# A nanobody against a periplasmic heavy metal sensor from Mesonia

The surface this nanobody covers is a mostly helical stretch near the C-terminus of its target, a periplasmic heavy metal sensor from Mesonia. It mixes methionine, valine and leucine side chains with polar and charged ones, many of them lysines. All structures and binding outcomes described here are computed, not measured.

The target sequence, which may be one domain of the protein: MKSIISLLLIGFLTINIQAQEVLASEVTPQIEQQVENEVKILKNKLALTGKQESLIRLKLKNFGVKEQEIIKSSLQPEEKKKAVMALKQNEVLEMRNILTDAQYNQYVSMMLEKK

The starting nanobody: QVKLEESGGGLVQAGRSLRLSCAASEHTDDIWIMGWFRQAPGKERESVAVIFFFVDKTSYADSVKGRFTISRDNAKKTLYLQMNSLKPEDTAVYYCAAKDDSSDYKSSWGQGTQVTVSS

Co-folded model of the target and the binder:
């Protein structure tokens, strides 16, 4: 699972979209683990304050839930792909409200680095 | 995967302008982000300017705000960087990079174009 890896740091894993649609939108252990991994990376790279870390954790959990809703939806695969990409871009833009100008420029730089 | 080729670099006196171009060819669908990076000798590569294609918004490094402008021409699939009021510290190899929606999440990078600003 790479919901918030949607922060462009890790590849998107293919989700089995068969009939696994019984779960409601909520923060799963998988989402929590991915969020914690991403928060650790961002904290180290951007020198986040405790308040920034908490705000980012909450925002990433929310985006992870939204990504799961898209994956579980009845949209066609190409429509799901487009929706996930738009969600990732909105997430990147919303980080501007939490990060300083210097942190945000570095954050954007990380998205275009090779890996 | 997208292929990128930069052009427009050169030697220029401080205070003058240059315009860099990045032509994209061999396309995967839905490039969603493109940008310019630079690397000066002995330094880490740094972001200069980025366009987010889905929302059509830009981001600039603090050191270039007000002097550099990133833009694109969708018909020509070309990204531009207009660099005004150049300073010696802008001397670097400038790279174009793009991220598409491939399952591999790789960015495509150009070969780079040298910009040298003399005082």
């Amino acid at each position: 699972m790479k919901s918030i890896i949607s922060l462009l740091l890790i590849g998107f894993l293919t989700i089995n979209i068969q009939a696994q649609e019984v779960l409601a939108s909520e923060v799963t252990p998988q989402i929590e683990q991915q969020v914690e991994n991403e928060v650790k990376i961002l904290k180290n790279k951007l020198a986040l304050t405790g308040k920034q870390e908490s705000l980012i954790r909450l925002k990433l959990k929310n985006f992870g839930v939204k990504e799961q809703e898209i994956i579980k939806s009845s949209l066609q695969p190409e429509e799901k792909k487009k929706a996930v990409m738009a969600l990732k871009q909105n997430e990147v833009l919303e980080m501007r409200n939490i990060l300083t100008d210097a942190q945000y420029n570095q954050y954007v730089s990380m998205m275009l680095e090779k890996k | 995967q997208v292929k990128l080729e930069e052009s427009g670099g050169g030697l220029v006196q401080a205070g003058r302008s240059l315009r860099l171009s990045c032509a994209a060819s061999e396309h995967t669908d839905d490039i969603w982000i493109m940008g310019w990076f630079r690397q000066a000798p002995g330094k880490e590569r740094e972001s200069v300017a980025v366009i987010f294609f889905f929302v059509d918004k830009t981001s600039y490094a603090d050191s270039v705000k007000g002097r550099f402008t990133i833009s694109r021409d969708n018909a020509k699939k070309t990204l531009y960087l207009q660099m005004n009021s150049l300073k010696p510290e802008d001397t670097a190899v400038y790279y174009c990079a793009a991220k598409d929606d491939s399952s591999d999440y790789k960015s495509s990078w150009g070969q780079g174009t040298q910009v040298t600003v003399s005082s």

Residues are numbered sequentially along each chain, without an antibody numbering scheme. Each variant makes one replacement in the reference, the best design so far, and is compared with it.

## 1. Variant V50E

What happens when Val50, in the binder's CDR2 loop, becomes glutamate?

Prediction: Computed binding goes down sharply. Valine lightly touches the target's Val108, whereas the glutamate variant cannot be placed on the target with confidence. A charge may be costly beside this nonpolar surface, though the uncertain pose leaves that an inference.

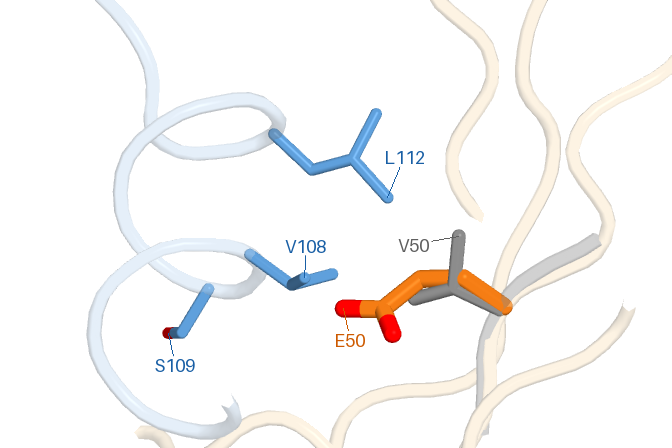
V50E laid onto the earlier design's pose near target Val108, Ser109 and Leu112, with the old side chain gray, the new one orange and target residues blue. Dashes in these pictures mark polar contacts in a single prediction; only those that persist from model to model count as bonds in the text.

## 2. Variant F53P

How does proline fare in place of Phe53 in CDR2?

Prediction: The variant comes out ahead, and F53P enters the reference. Both residues only graze the target's Gln89, so contacts do not explain the gain. Proline restricts the backbone and may steady the loop, whose residues 54 and 55 make backbone hydrogen bonds to Gln89.

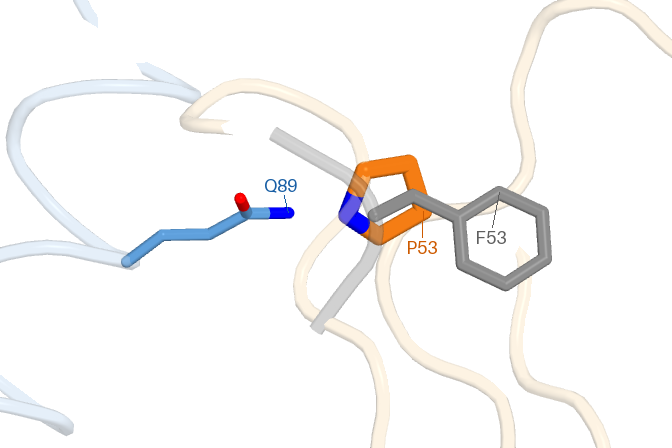
F53P beside target Gln89.

## 3. Variant S59N

Does it matter whether CDR2 has serine or asparagine at position 59?

Prediction: Computed binding stays about level, and Ser59 remains. Serine hydrogen-bonds to the target's Arg96, while asparagine only brushes Leu93, Arg96 and Tyr104. The binder's Ser47 also loses its backbone hydrogen bond to Asn105. Neither bond seems essential here.

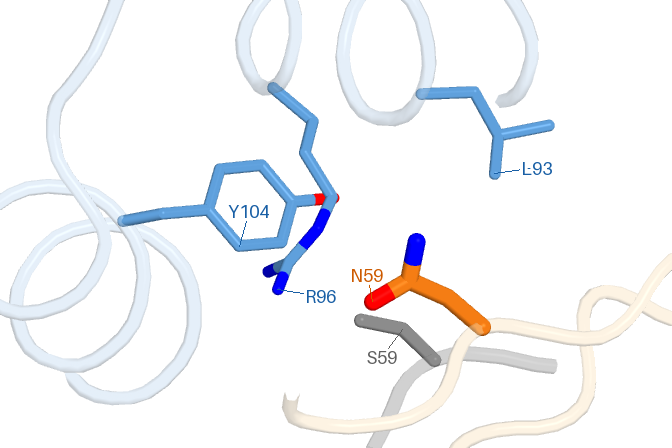
S59N with target Leu93, Arg96 and Tyr104.

## 4. Variant P53R

What does a long, positively charged arginine do in place of Pro53?

Prediction: It comes out behind the reference. Arginine skims the target's Gln89 just as proline does, and the binder's Lys99 even gains a hydrogen bond to the backbone of Lys114. Losing proline's restraint on the loop is a plausible cause.

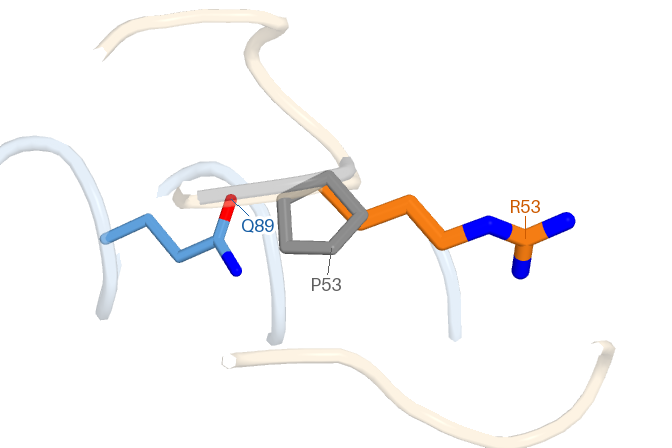
P53R near target Gln89, with the old binder laid onto the new pose.

## 5. Variant D101A

What follows when the binder's Asp101, in CDR3, is trimmed to alanine?

Prediction: There is little change, so aspartate stays. It lies against the target's Lys81 and Met85 and forms a salt bridge with Lys81. Alanine keeps only the Met85 contact, while the binder's Ala97 comes against Leu112. The salt bridge may be worth little, as is common for charge pairs exposed to water.

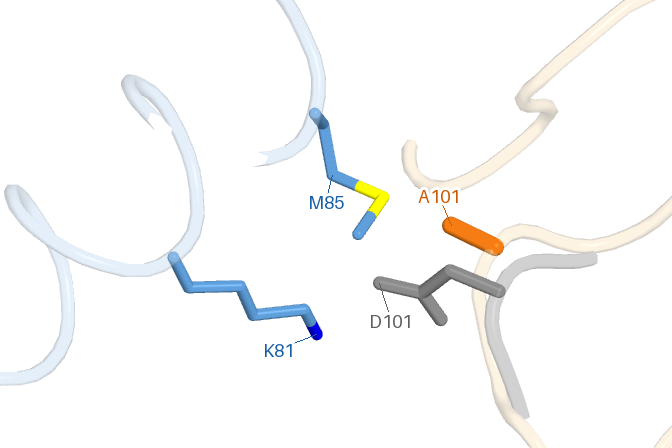
D101A with target Lys81 and Met85.

## 6. Variant F54E

How does the design respond when aromatic Phe54 in CDR2 becomes glutamate?

Prediction: Computed binding goes up, and F54E joins F53P in the reference. Phenylalanine rests against the target's Lys82, Met85, Ala86 and Gln89. Glutamate gives up the packing with Gln89 but keeps the rest, along with the backbone hydrogen bond to Gln89. Elsewhere, the binder's Asp101 loses its salt bridge with Lys81. A negative charge plausibly suits this lysine-rich end of the helix, although no salt bridge appears for Glu54 itself.

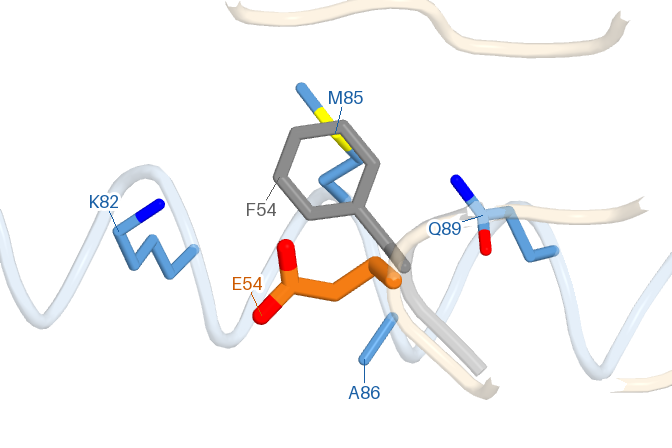
F54E with target Lys82, Met85, Ala86 and Gln89.

## 7. Variant W32T

What if the large Trp32 in CDR1 shrinks to threonine?

Prediction: The two designs finish about even, and Trp32 is retained. Threonine keeps the backbone hydrogen bond to the target's Gln89 but loses tryptophan's contacts with Val92 and Met111. The binder's Ile31 gains a backbone hydrogen bond to Gln89, while Lys99 loses its bond to the Met111 backbone. These changes may offset one another, and the large ring appears dispensable.

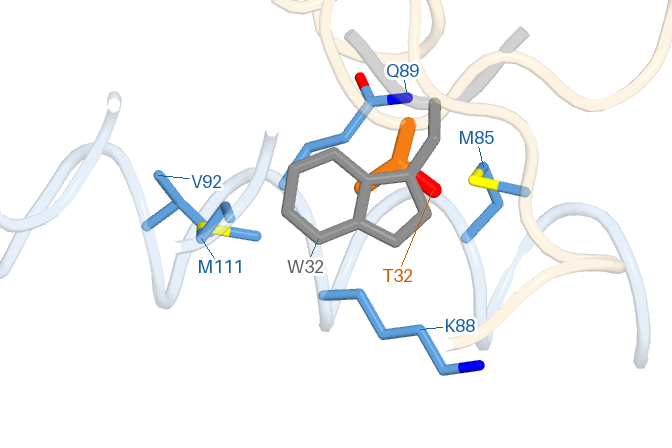
W32T with target Met85, Lys88, Gln89, Val92 and Met111.

## 8. Variant P53V

How does valine, similar in size, compare with Pro53?

Prediction: Valine falls behind. Its contact with the target's Gln89 is just as faint as proline's. The binder's Asp101 regains the Lys81 salt bridge, but Trp32 loses contact with Val92. A compact nonpolar side chain seems not to be enough, which points again to proline's backbone ring.

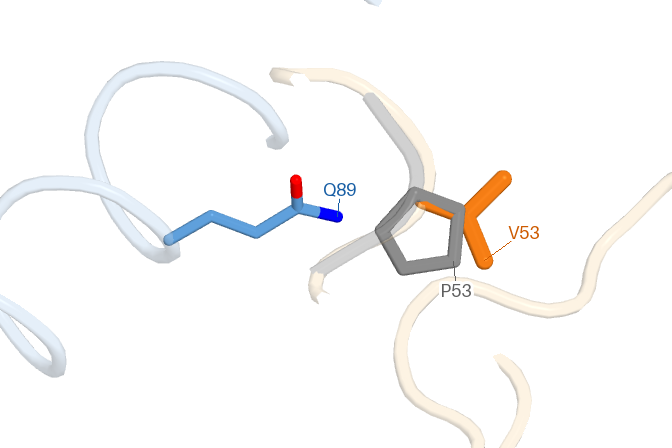
P53V beside target Gln89.

## 9. Variant S107A

What is the effect of removing the hydroxyl from Ser107 in CDR3?

Prediction: Computed binding hardly moves, and the reference keeps serine. Ser107 touches the target's Leu112 and hydrogen-bonds to its backbone. Alanine holds the contact and makes a hydrogen bond through its own backbone, while the binder's Lys106 meets Glu113. The hydroxyl appears optional.

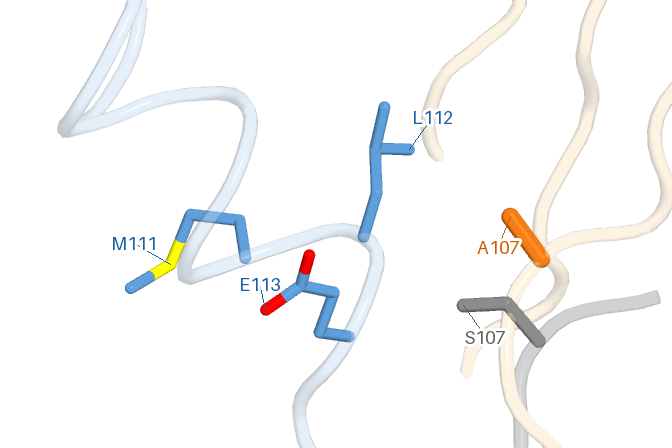
S107A with target Met111, Leu112 and Glu113.

## 10. Variant K99F

Where does phenylalanine in place of CDR3's Lys99 leave the design?

Prediction: It comes out far behind. Lysine hydrogen-bonds to the backbone of the target's Met111, and phenylalanine trades that bond for contacts with Met111 and Leu112. The binder's Trp109 shifts from Leu112 to Glu113. Since W32T loses the same bond without a net cost, the likelier problem is a rigid ring disturbing the fit around Leu112.

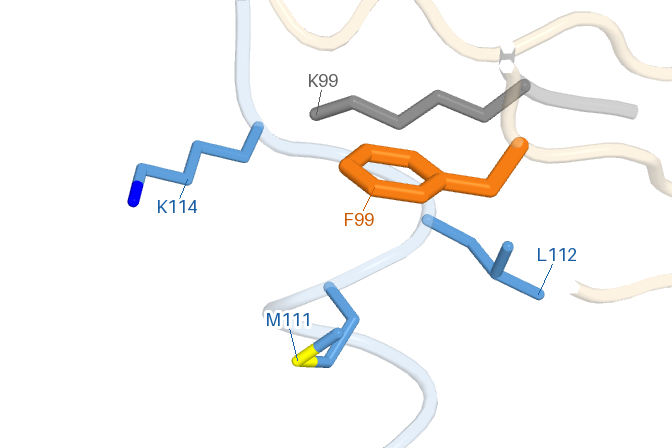
K99F with target Met111, Leu112 and Lys114.

## 11. Variant P53G

What happens with glycine, which has no side chain, in place of Pro53?

Prediction: Computed binding drops steeply. The marginal contact with the target's Gln89 persists, but the binder's framework residue Phe37 loses contact with Val108. Glycine allows the most backbone freedom, so the result fits a loop that benefits from restraint.

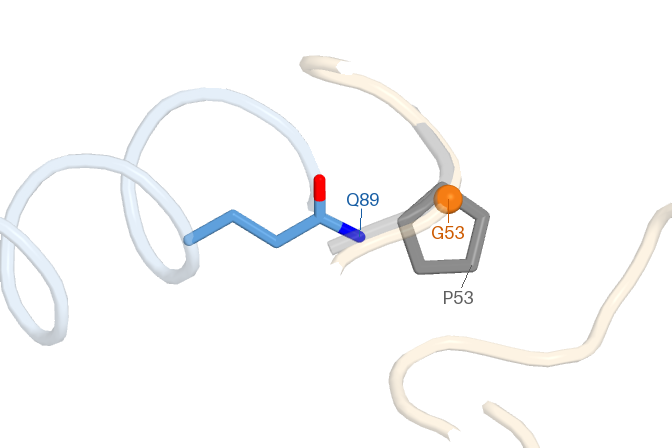
P53G beside target Gln89.

## 12. Variant F52Y

What does adding a hydroxyl to Phe52 in CDR2 do?

Prediction: Computed binding goes down. Tyrosine keeps phenylalanine's contacts with the target's Gln89, Val92 and Leu93 and adds a hydrogen bond to Tyr104, so contacts alone do not account for the loss. Moving a hydroxyl out of water into a largely nonpolar site may cost more than the new bond returns.

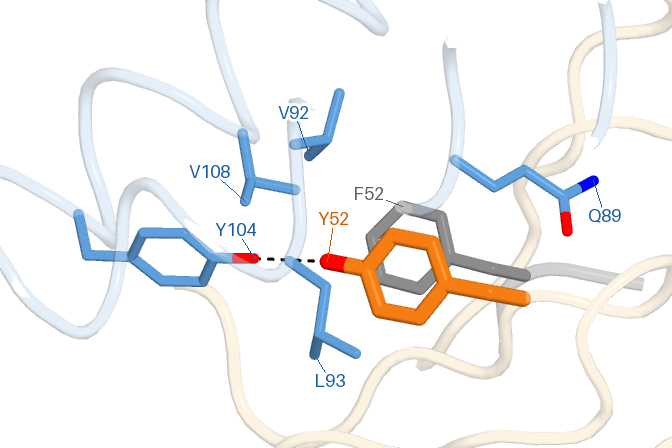
F52Y with target Gln89, Val92, Leu93, Tyr104 and Val108.

## 13. Variant K57F

How does an aromatic ring fare in place of Lys57 in CDR2?

Prediction: The variant trails the reference by a wide margin. Lysine lies along the target's Leu93, and phenylalanine touches both Leu93 and Arg96. However, the binder's Phe52 loses Leu93, Phe37 moves from Val108 to Ser109, and Ser47 loses its backbone hydrogen bond to Asn105. New contacts from Val50 to Val108 and from Trp109 to Glu113 do not appear to compensate. The ring may crowd Phe52 and unsettle the wider interface.

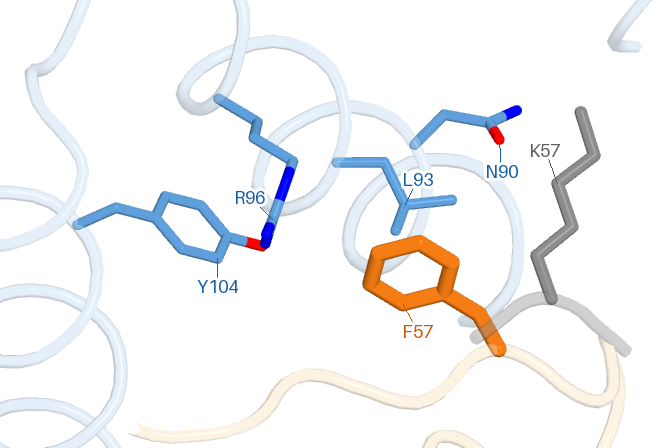
K57F with target Asn90, Leu93, Arg96 and Tyr104.

## 14. Variant V50G

What follows from replacing the binder's Val50 with glycine?

Prediction: There is a large fall in computed binding. Glycine still grazes the target's Val108, but the pose shifts. The binder's Ile33 and Phe52 move against Val108, while Phe37 leaves it for Glu113. Backbone hydrogen bonds from Trp32 to Gln89 and from Ser47 to Asn105 disappear. Valine may serve as a spacer that holds its neighbours in position.

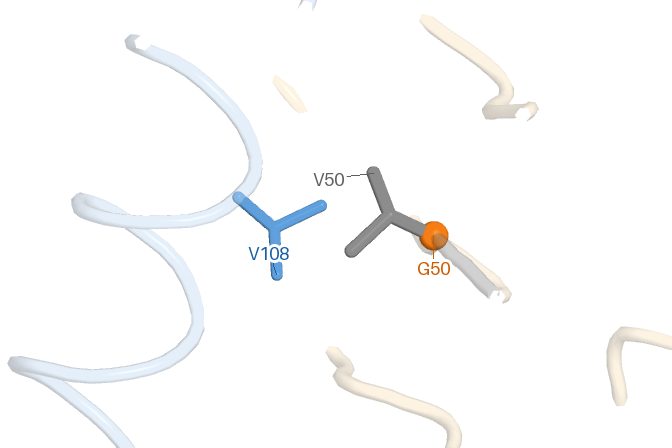
V50G near target Val108, with the old binder laid onto the new pose.

## 15. Variant P53L

How does the larger, nonpolar leucine compare with Pro53?

Prediction: Leucine comes out far behind. It too makes only glancing contact with the target's Gln89, and the binder's Trp32 loses Val92, as it does with valine. Loop shape remains the likely reason for proline's advantage, but the contacts do not show why leucine's loss is so large.

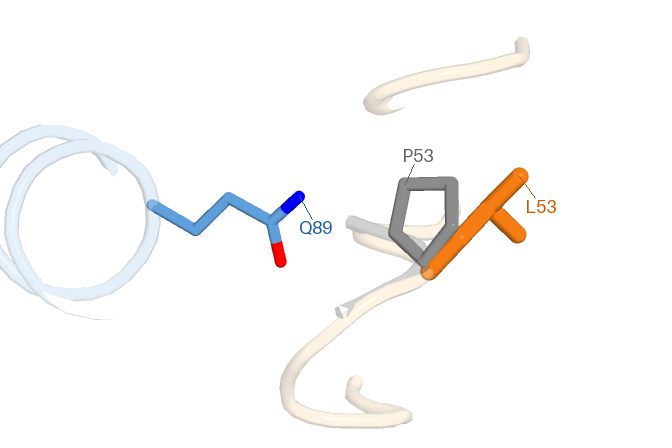
P53L beside target Gln89.

## 16. Variant W32L

What does leucine do in place of Trp32 in CDR1?

Prediction: The variant comes out ahead, and W32L is carried forward. Tryptophan contacts the target's Val92 and Met111, whereas leucine settles against Met85 and Lys88, keeping the backbone hydrogen bond to Gln89. The binder's Ile31 gains a backbone bond to Gln89, and its Asp101 forms a salt bridge with Lys88. Threonine also brings the Ile31 bond without a net gain, so leucine's fit against methionine and the lysine's carbon chain, or the new salt bridge, more likely explains the improvement.

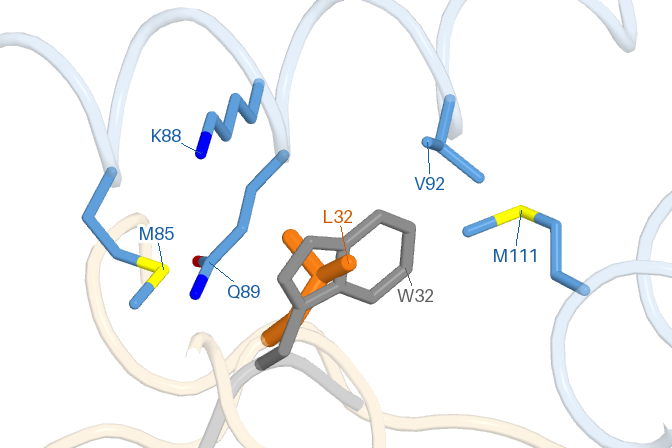
W32L with target Met85, Lys88, Gln89, Val92 and Met111.

## 17. Variant V50A

What happens when the binder's Val50 is shortened to alanine?

Prediction: Computed binding goes down. Valine's light touch on the target's Val108 gives way to no consistent contact. The binder's Asp62 loses its salt bridge with Arg96 and its backbone hydrogen bond to the target's Asp101, although the binder's Lys65 also moves away from the like charge of Arg96. Together with the glutamate and glycine results, this suggests that valine's size and nonpolar character both matter.

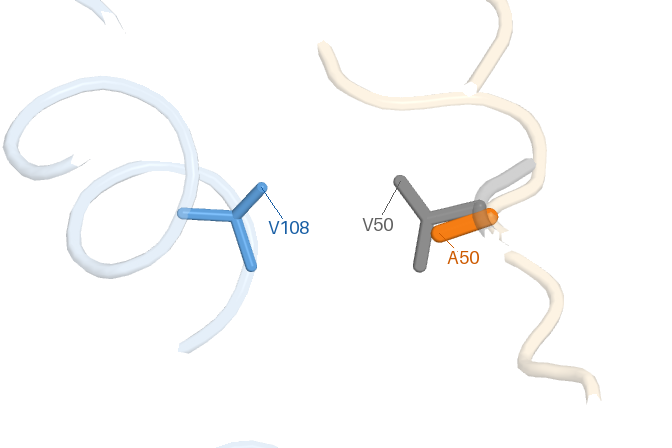
V50A near target Val108.

## 18. Variant S107V

How does valine fare in place of Ser107 in CDR3?

Prediction: The result is roughly a tie, and serine stays. Valine keeps contact with the target's Leu112 but lacks the hydrogen bond to its backbone. The binder's Tyr105 gains a hydrogen bond to Lys88, and Asp62 loses its salt bridge with Arg96. As with alanine, the position seems tolerant of a small replacement.

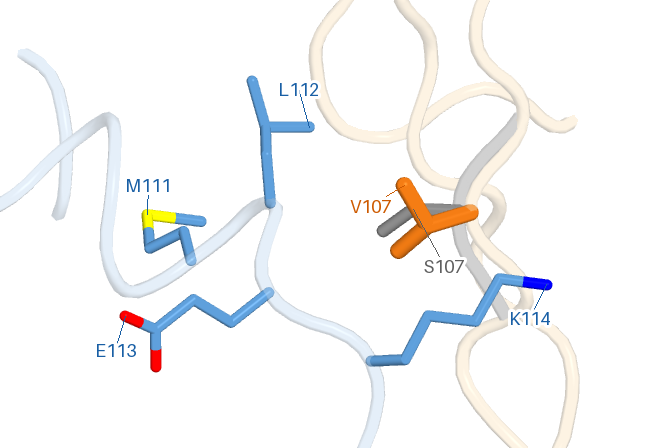
S107V with target Met111, Leu112, Glu113 and Lys114.

## The resulting design

The best design is W32L+F53P+F54E. It comes out far ahead of the starting nanobody in the prediction, with a confidently modelled interface.

Its sequence: QVKLEESGGGLVQAGRSLRLSCAASEHTDDILIMGWFRQAPGKERESVAVIFPEVDKTSYADSVKGRFTISRDNAKKTLYLQMNSLKPEDTAVYYCAAKDDSSDYKSSWGQGTQVTVSS

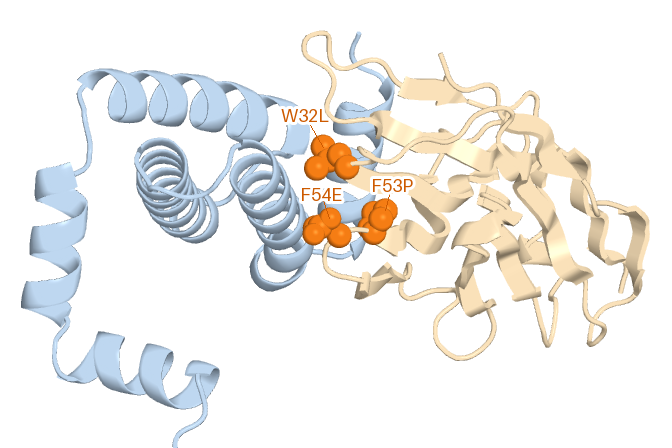
The whole final complex, with the target pale blue, the binder pale orange and side chains that differ from the start as orange spheres.

## What this target wants from a binder

The modelled interface centres on two target residues. Gln89 makes hydrogen bonds with the backbone of binder residues 31, 32, 54 and 55. Leu112 is surrounded by the binder's Ile33, Phe37, Ala97, Ser107 and Trp109, of which only Ser107 is varied here.

Around Gln89, the predictions favor leucine at binder position 32 against Met85 and Lys88, proline at 53, probably for loop shape, and glutamate at 54 near Lys82. Further along the site, they favor phenylalanine at 52 against Val92 and Leu93, and valine at 50 beside Val108. At 57 and 99, flexible lysine does much better than phenylalanine. Binder positions 59, 101 and 107 tolerate the replacements tried, although the salt bridge from the binder's Asp101 to Lys88 arises only after that position is tested.

The predictions argue against shrinking or charging Val50, replacing Pro53, adding a hydroxyl to Phe52, and putting a bulky ring at 57 or 99. On this surface, they favor preserving loop shape and the fit of neighbouring residues over simply adding contacts.